# A minibinder on a coiled coil with a lone tryptophan

The target, a coiled coil domain-containing protein from Gemmatimonadota, has just one tryptophan. It sits near the start of the chain, at one end of a helical site that runs past small glycines and alanines to a cluster of charged residues. The effects on binding described here were estimated from computed structures, and neither has been tested experimentally.

Target sequence: MDWKAKFQDVLTDLERERDELRVRMHLAKAEARDELAKLDEKLDELRFRAGAARTEAKSAMGEIGEAAGRLADEIREGYDRVRKTL

The starting binder, 93 residues long: SGRERVVREGVRRLSEGLEELIRMMDEGAPLEEQKRKAKELIAEAKEILEKIKRVSDPEFAKKYKDLASMLFFQINVIDLEVGQAILKARRNQ

In silico complex, binder last:
């Protein structure tokens, strides 16, 4: 099982959700646009960690996975909130 | 030593738990059950990683940190995938 590729697949899914929300963002209130901008920063951090997971030593992988989990949860919950305002 | 025995047993249990989680995925167990199992294993992995810090033998500690860290990464990847699947299922309702 290619765990690093699975991690990249999750990142790709989240990027697709971001793109879908961006298409609708011109209809959103300023608060929703501000929240999406903050979530963009978290997605950039997740992208960085996915890149690190491709090259890091075994002993660092647990921390990468844990940080990614927290970021992904926050991003998904944030996208859900933004989606509900559209 | 006692600390080393706790770590060995803990890592063995993590490995067995991951195998069970993968089997649950392959058999199509309810997503909420997969998520609950993944969260349980994450908590166990964090406890074992803390206990490894207290082991005095540096070669033992390095070996088991490598093993536990990779298991922890793999469990988190499953947790990520299951979380996404749950969200998609809720949006189709």
């Amino acid at each position: 099982m290619d765990w690093k590729a699975k991690f990249q697949d999750v990142l790709t899914d989240l990027e697709r959700e971001r793109d879908e929300l961006r298409v609708r963002m011109h209809l959103a209130k300023a608060e929703a646009r501000d929240e999406l901008a903050k979530l963009d920063e978290k997605l950039d951090e997740l992208r960085f960690r996915a890149g690190a997971a491709r090259t890091e030593a075994k002993s660092a992988m647990g921390e990468i996975g844990e940080a990614a989990g927290r970021l992904a949860d926050e991003i998904r919950e944030g996208y859900d909130r933004v989606r509900k305002t559209l | 030593s006692g600390r080393e025995r706790v770590v060995r047993e803990g890592v063995r249990r993590l490995s067995e738990g991951l195998e069970e989680l993968i089997r649950m995925m392959d058999e199509g167990a309810p997503l909420e059950e997969q998520k609950r199992k993944a969260k349980e294993l994450i908590a166990e992995a964090k406890e074992i990683l803390e206990k490894i810090k207290r082991v005095s033998d540096p070669e033992f500690a390095k070996k088991y940190k490598d093993l536990a860290s990779m298991l922890f990464f793999q469990i988190n990847v499953i947790d990520l995938e299951v979380g996404q699947a749950i969200l998609k299922a809720r949006r189709n309702q």

Binder helix 3 lay along the site and supplied most of the contacts, with helices 1 and 2 at the edges. A script chose the mutations, making each variant from the best design so far, called the parent.

## The aromatic patch around the target's Trp3

The model suggested that K35D+F73Y left affinity far lower than before. The variant had no reliable placement on the target. In the parent, binder Phe73 nestled among the target's Trp3, Lys4, Phe7, Ala53, Met61 and Gly65, a largely nonpolar setting where tyrosine's hydroxyl might struggle to find a partner. Replacing binder Lys35 with aspartate could have relieved repulsion from the target's Arg76, but the two effects could not be separated.

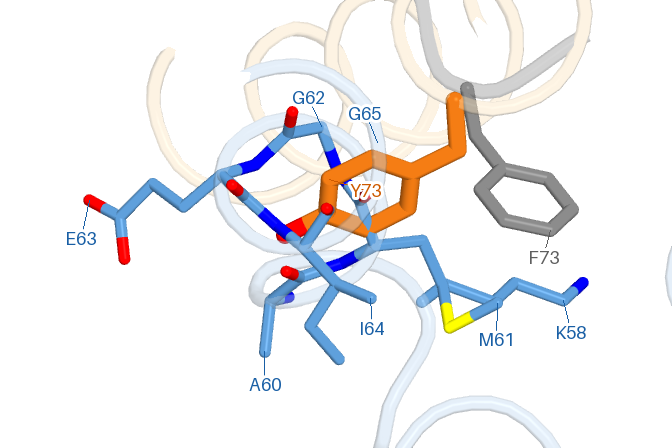
F73Y near the target's Met61, Gly62 and Gly65, laid onto the parent's pose, with the old side chain gray, the new one orange and target residues blue. The close-ups each come from a single predicted structure, whose polar contacts are dashed; some don't hold up in repeat predictions, and the text doesn't count them.

Carrying Q74V, the binder was probably much weaker than the parent. Binder Gln74 had rested against the target's Trp3, and with valine the model could not settle on a complex. Valine is shorter, branches near the backbone and is less suited to helices, any of which may have mattered.

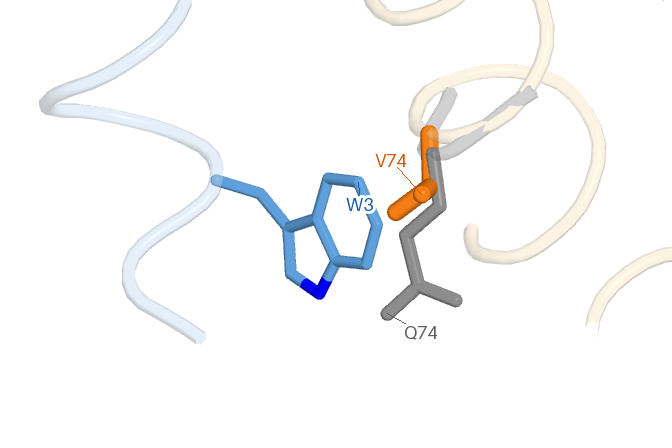
Q74V beside the target's Trp3, laid onto the parent's pose.

## The middle of helix 3 and its neighbors

The model said M70Q+L80M greatly strengthened the interface. Binder Met80 kept leucine's contacts with the target's Phe7, Val10, Ala68 and Gly69 and also reached Ala72, so a longer, flexible chain may have filled this shallow hydrophobic surface better. Binder Gln70 stayed against the target's Lys58 but gave up Met61. Elsewhere, binder Lys35 gained a salt bridge to the target's Asp73, and binder Gln84 met the target's Leu14. Neither mutation was tested alone, and both were carried into the new parent.

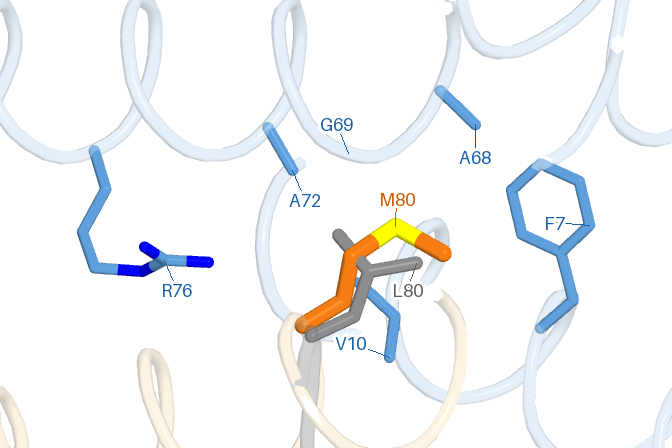
L80M among the target's Phe7, Val10, Ala68, Gly69 and Ala72.

With D66E+Q74Y+N76L+E81D, the binder was likely far poorer than the parent. No dependable pose emerged. Binder Asp66 had touched the target's Lys58, and binder Glu81 had paired with the target's Lys6. Both kept their charge but changed their reach. Meanwhile, bulkier groups replaced binder Gln74 and Asn76, which had faced the target's Trp3 and Gly65. Crowding was plausible, though no single culprit could be identified.

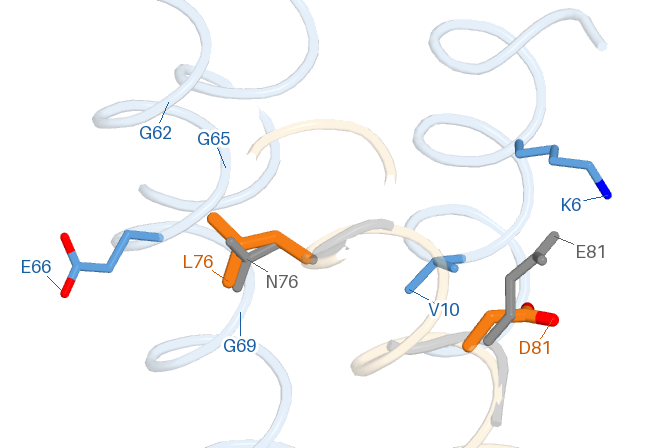
E81D and N76L near the target's Lys6, Val10 and Gly65, laid onto the parent's pose.

Predicted affinity with K46E+S69N+I78Y+R91K was far lower than before. The binder again lacked a trustworthy placement. Binder Lys46 had formed a salt bridge with the target's Glu66, so glutamate risked turning attraction into repulsion. The other mutations disturbed binder Ser69, hydrogen-bonded to the backbone of the target's Ser59, binder Ile78 against the target's Trp3, and binder Arg91, paired with the target's Glu17.

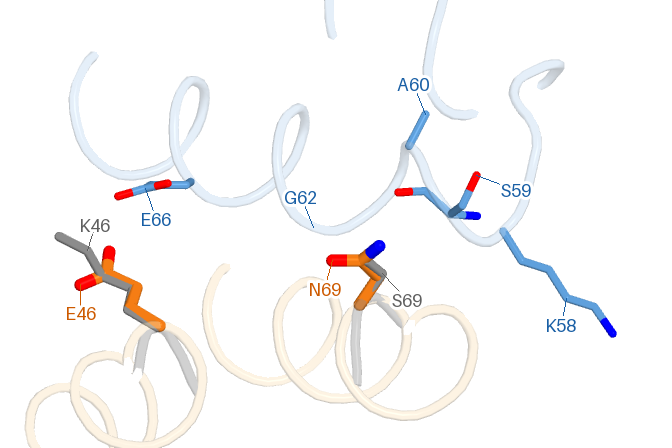
S69N and K46E near the target's Ser59, Gly62 and Glu66, laid onto the parent's pose.

Carrying N76S+L87M, the design was expected to bind much more weakly than the parent. Binder Ser76 still lay against the target's Gly65, and binder Met87 added the target's Glu17 to leucine's contact with Arg76. Binder Ile22 lost touch with the target's Trp3, but such modest changes did not explain so large a drop.

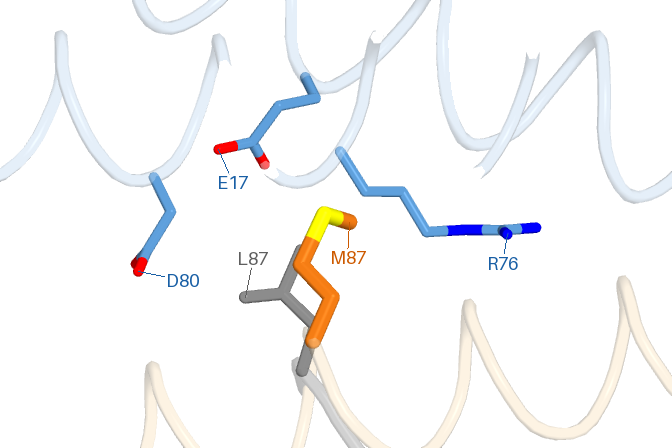
L87M beside the target's Glu17, Arg76 and Asp80.

According to the model, Q74M severely weakened the interface. As with valine, no convincing complex formed. Methionine is unbranched, comfortable in helices and about as long as glutamine, so length and branching could not account for both results. The polar amide of binder Gln74 may have mattered, although its only steady contact was packing against the target's Trp3.

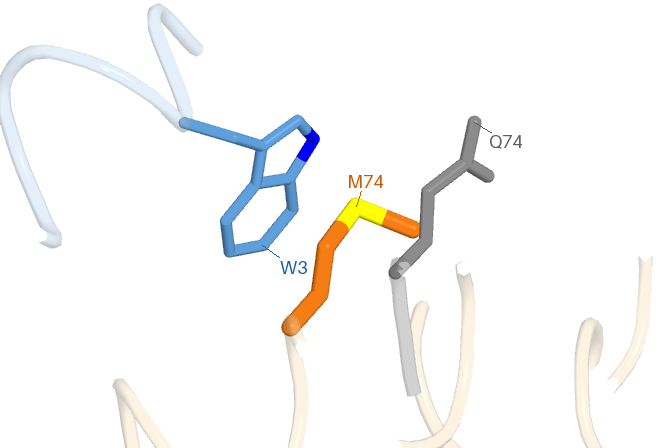
Q74M next to the target's Trp3.

## Binder Gln84 and the target's charged end

I22L+F73Y+Q84N+K88E likely made a poorer binder than the parent. The predicted pose changed. Binder residue 22 left the target's Met1 and Trp3 for Lys29 and Ala30, while binder Tyr73, out of the aromatic patch, only grazed the target's Asp34 and Lys38. Binder Gln84 had touched the target's Asp13 and Leu14 and hydrogen-bonded to Arg76, and binder Lys88 had paired with that same aspartate. Neither replacement found a steady partner, and charge reversal at 88 may have discouraged the original arrangement.

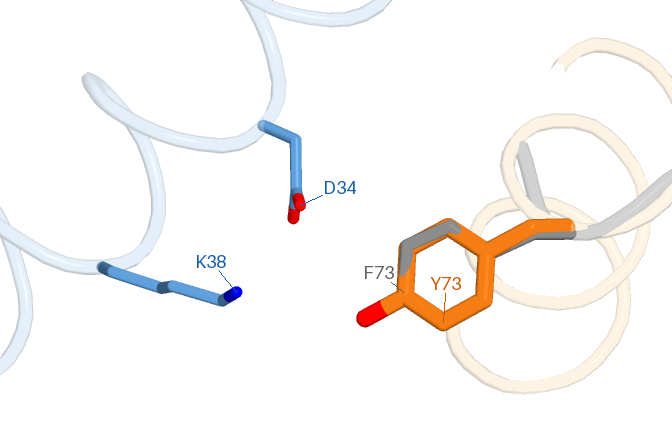
F73Y near the target's Asp34 and Lys38, with the parent laid onto the variant's pose.

The model put affinity with A43E+Q74R+Q84K+L87M far below the parent's. This binder also moved, its Arg74 forming a salt bridge with the target's Asp34 instead of resting on Trp3. Binder Lys84 and Met87 lost their predecessors' contacts, including those with the target's Arg76, and binder residue 43 had no steady contact before or after. One new ion pair apparently could not replace the original interface.

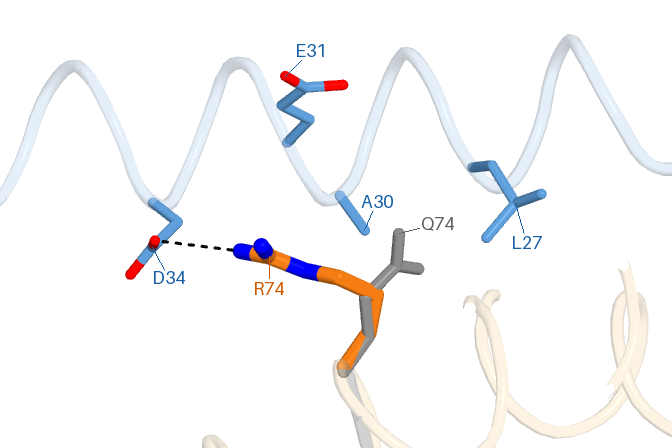
Q74R near the target's Leu27, Ala30, Glu31 and Asp34, with the parent laid onto the variant's pose.

Carrying N76S+Q84S, the binder was probably far weaker than the parent. Binder Ser76 stayed on the target's Gly65, but binder Ser84 only brushed the target's Val10 and Asp13, without glutamine's hydrogen bond to Arg76. Binder Ile22 again parted from the target's Trp3. Shortening both side chains may have loosened the fit along the helix.

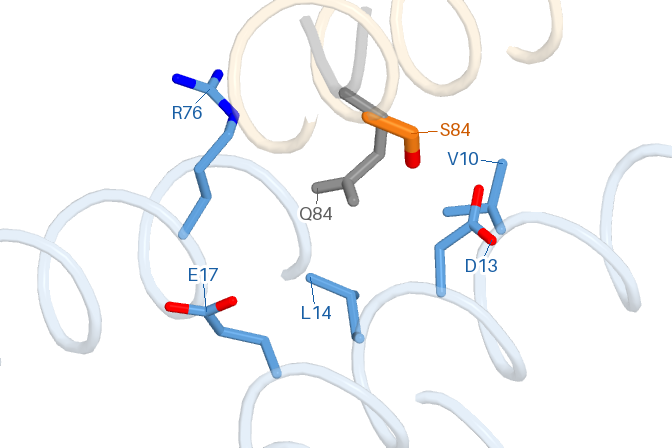
Q84S, in the variant with N76S, among the target's Val10, Asp13, Leu14 and Arg76.

Q84S alone, the model said, left the interface about as strong as before. Binder Ser84 gave up packing against the target's Asp13 and Leu14 but kept a hydrogen bond to Arg76, so a small polar group seemed sufficient. That implicated N76S, alone or in combination, in the preceding drop. The parent remained unchanged.

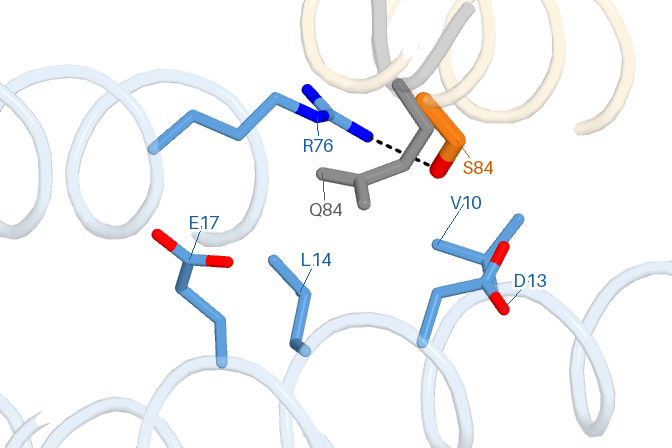
Q84S on its own among the target's Asp13, Leu14, Glu17 and Arg76.

## The target's Ser59 to Asp73 stretch

With I22M+K39L+S69Q+D79Q, the design was likely a far poorer binder than the parent. Binder Gln69 added hydrogen bonds to the target's backbone at Gly62 and Glu63, and binder Gln79 replaced a like-charge approach to the target's Asp73 with a hydrogen bond. However, binder Leu39 lost lysine's salt bridge to that aspartate, binder Met22 touched the target's Trp3 but not Met1, and binder Gln84 let go of the target's Arg76. The new bonds apparently did not cover the losses.

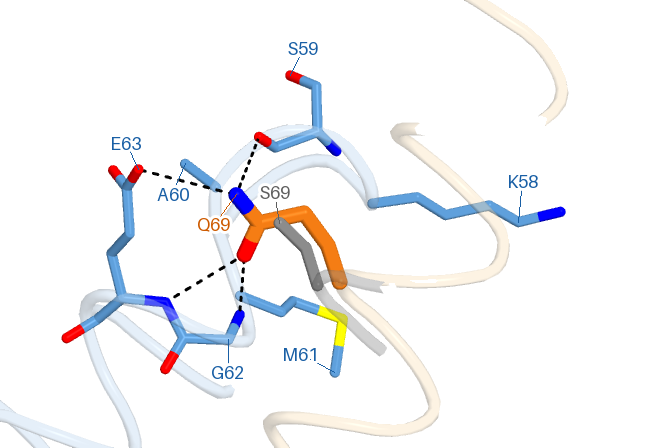
S69Q along the target's Ser59, Ala60, Gly62 and Glu63.

The model suggested a steep fall in affinity for K39R+F72Y+Q74D+L87F. Binder Arg39 sat near the target's Arg70, a like charge, instead of pairing with Asp73, and binder Asp74 lost the target's Trp3. Binder Tyr72 hydrogen-bonded to the target's Glu66, while binder Phe87 spread over the target's Leu14, Glu17, Arg76 and Asp80. Those gains came as binder Ile22, Lys65 and Asp66 all lost contacts, suggesting that the opposite end of the interface had loosened.

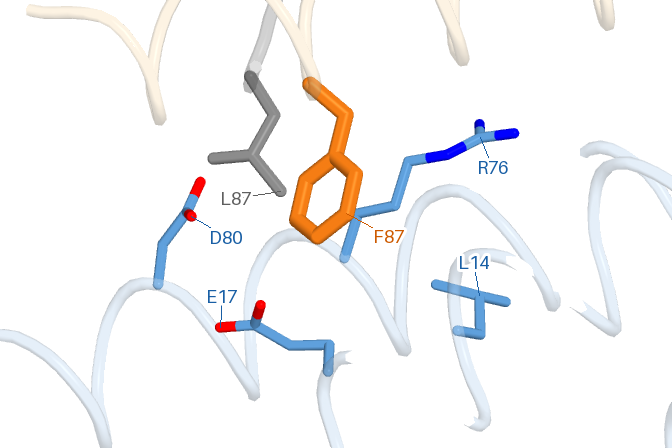
L87F among the target's Leu14, Glu17, Arg76 and Asp80.

Carrying D26E+F72M+N76S+Q84S, the binder was probably stronger than the parent. Binder Met72 kept phenylalanine's contacts with the target's Gly62 and Glu66. Binder Ser76, still on the target's Gly65, now hydrogen-bonded to the backbone of Glu66, a residue that binder Ile42 also reached. Binder Ser84 made only glancing contacts, and binder residue 26 had no steady partner before or after.

The same two serines had fared badly on their own, so D26E, F72M or both changed their context. Flexible methionine may have let the helix settle closer. Binder Ile22 lost the target's Trp3 here too, making that loss a poor explanation for earlier drops. All four mutations passed into the new parent.

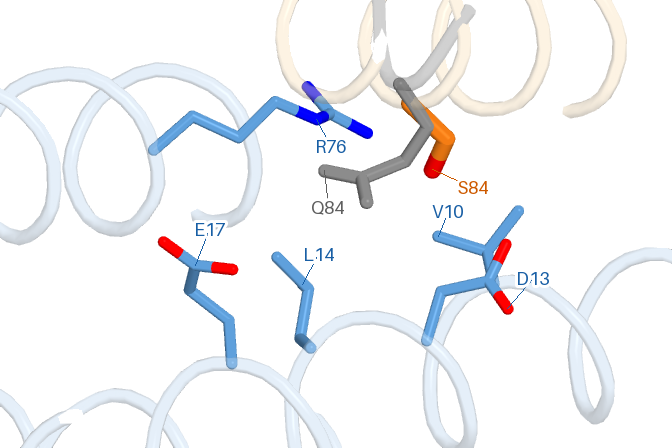
Q84S, in the variant with D26E, F72M and N76S, near the target's Val10, Asp13 and Arg76.

The model said K46I+S76L badly weakened the interface. It found no reliable pose. Isoleucine could not preserve binder Lys46's salt bridge to the target's Glu66, nor could leucine replace the hydroxyl of binder Ser76 as a partner for that residue's backbone. Leucine may also have been too bulky opposite the target's Gly65.

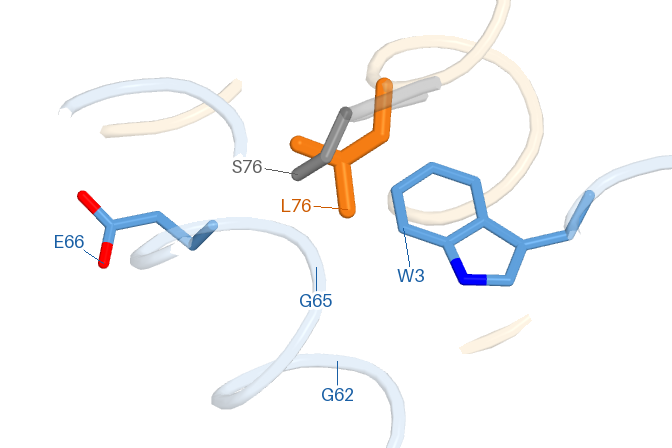
S76L near the target's Gly62, Gly65 and Glu66.

K39E in the binder likely made it far poorer than the parent. The salt bridge from binder Lys39 to the target's Asp73 became a meeting of two negative charges. Nearby, binder Lys46 came close to the target's Arg70, while binder Lys35 moved away from the target's Arg76. As a lone mutation, this gave good reason to infer that charge complementarity at position 39 mattered.

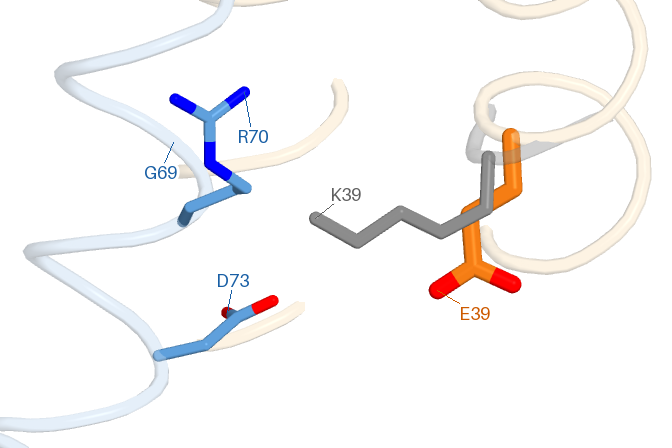
K39E beside the target's Gly69, Arg70 and Asp73.

## The tip of helix 3 and the target's first helix

Modeled affinity with I42L+S76K+R90G+R91E was far lower than before. The binder could not be placed with confidence. Binder Arg91 had paired with the target's Glu17 and Glu20, which would be expected to repel a glutamate. Lysine put a long, charged chain at the close-fitting binder position 76, and glycine may have frayed the helix where binder Arg90 had skimmed the target's Asp80. Binder Ile42, against the target's Glu66, changed shape as well, so the cause remained unassigned.

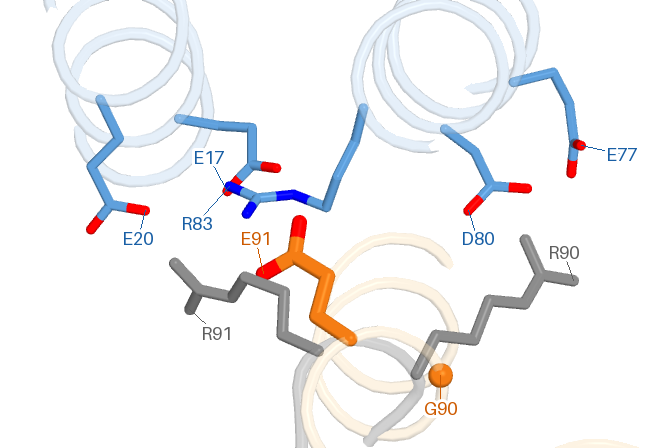
R91E and R90G near the target's Glu17, Glu20, Asp80 and Arg83, laid onto the parent's pose.

Carrying S69G+Q74F+L87N+R91D, the design probably bound far more weakly than the parent. No credible pose was found. Glycine removed the hydroxyl of binder Ser69, which had hydrogen-bonded to the target's backbone between Lys58 and Gly62. Binder Gln74 was again replaced beside the target's Trp3, and binder Leu87, which had packed against the target's Glu17 and Arg76, became polar. Aspartate at binder position 91 would also have faced the target's glutamates. Any of these could have contributed.

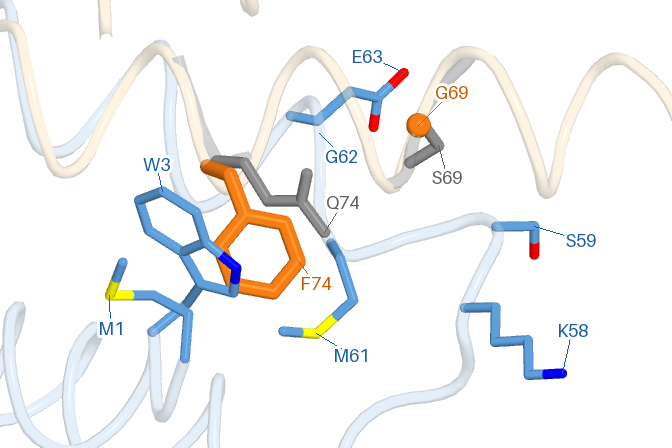
S69G and Q74F near the target's Trp3, Lys58, Ser59 and Gly62, laid onto the parent's pose.

The model said E81M strengthened the interface. Binder Met81 still packed against the target's Lys6 despite losing glutamate's salt bridge, and binder Ser84 gained a hydrogen bond to the target's Asp13. An exposed ion pair can be worth little in water, and methionine may have better suited lysine's hydrocarbon stem. This mutation was kept.

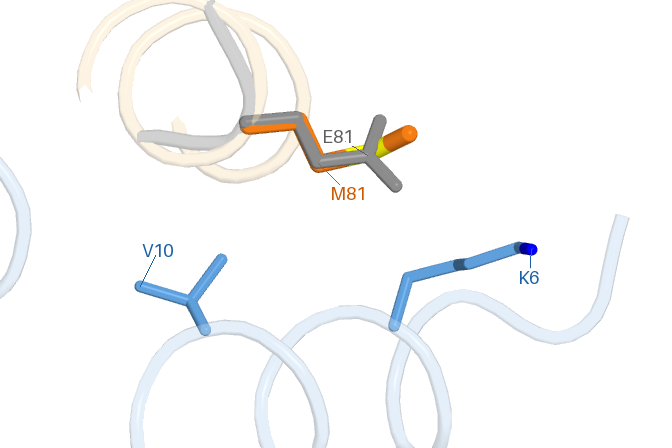
E81M beside the target's Lys6 and Val10.

## The whole interface

The best design combined D26E+M70Q+F72M+N76S+L80M+E81M+Q84S. It had a confidently modeled interface and was predicted to bind far better than the start.

Its sequence: SGRERVVREGVRRLSEGLEELIRMMEEGAPLEEQKRKAKELIAEAKEILEKIKRVSDPEFAKKYKDLASQLMFQISVIDMMVGSAILKARRNQ

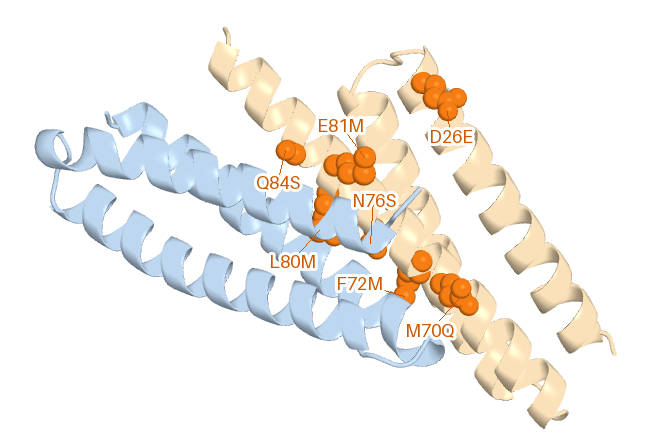
The final complex, with the target pale blue, the binder pale orange and side chains that differ from the start shown as orange spheres.

The predictions favored a helix with a hydrophobic center, with binder Phe73, Val77, Ile78 and Met80 covering the patch around the target's Trp3, Phe7 and Val10. Methionine was also preferred to glutamate at binder position 81. Binder Gln74 was worth preserving, since every variant replacing it fell sharply, including two single mutants.

Where the target's backbone lay exposed, from Lys58 to Glu66, the models favored small hydrogen-bonding side chains at binder positions 69 and 76, although Ser76 succeeded only alongside Glu26, Met72 and Ser84. Binder position 84 accepted glutamine or serine.

Along the edges, they favored positive charge facing the target's acids: binder Lys39 with Asp73 most clearly, and, on evidence from combined mutations, binder Lys46 with Glu66, Lys88 with Asp13, and Arg91 with Glu17 and Glu20. The changes to avoid, by these predictions, were reversing those charges, replacing binder Gln74 and, less certainly, putting tyrosine at binder position 73 or bulk at 69 and 76.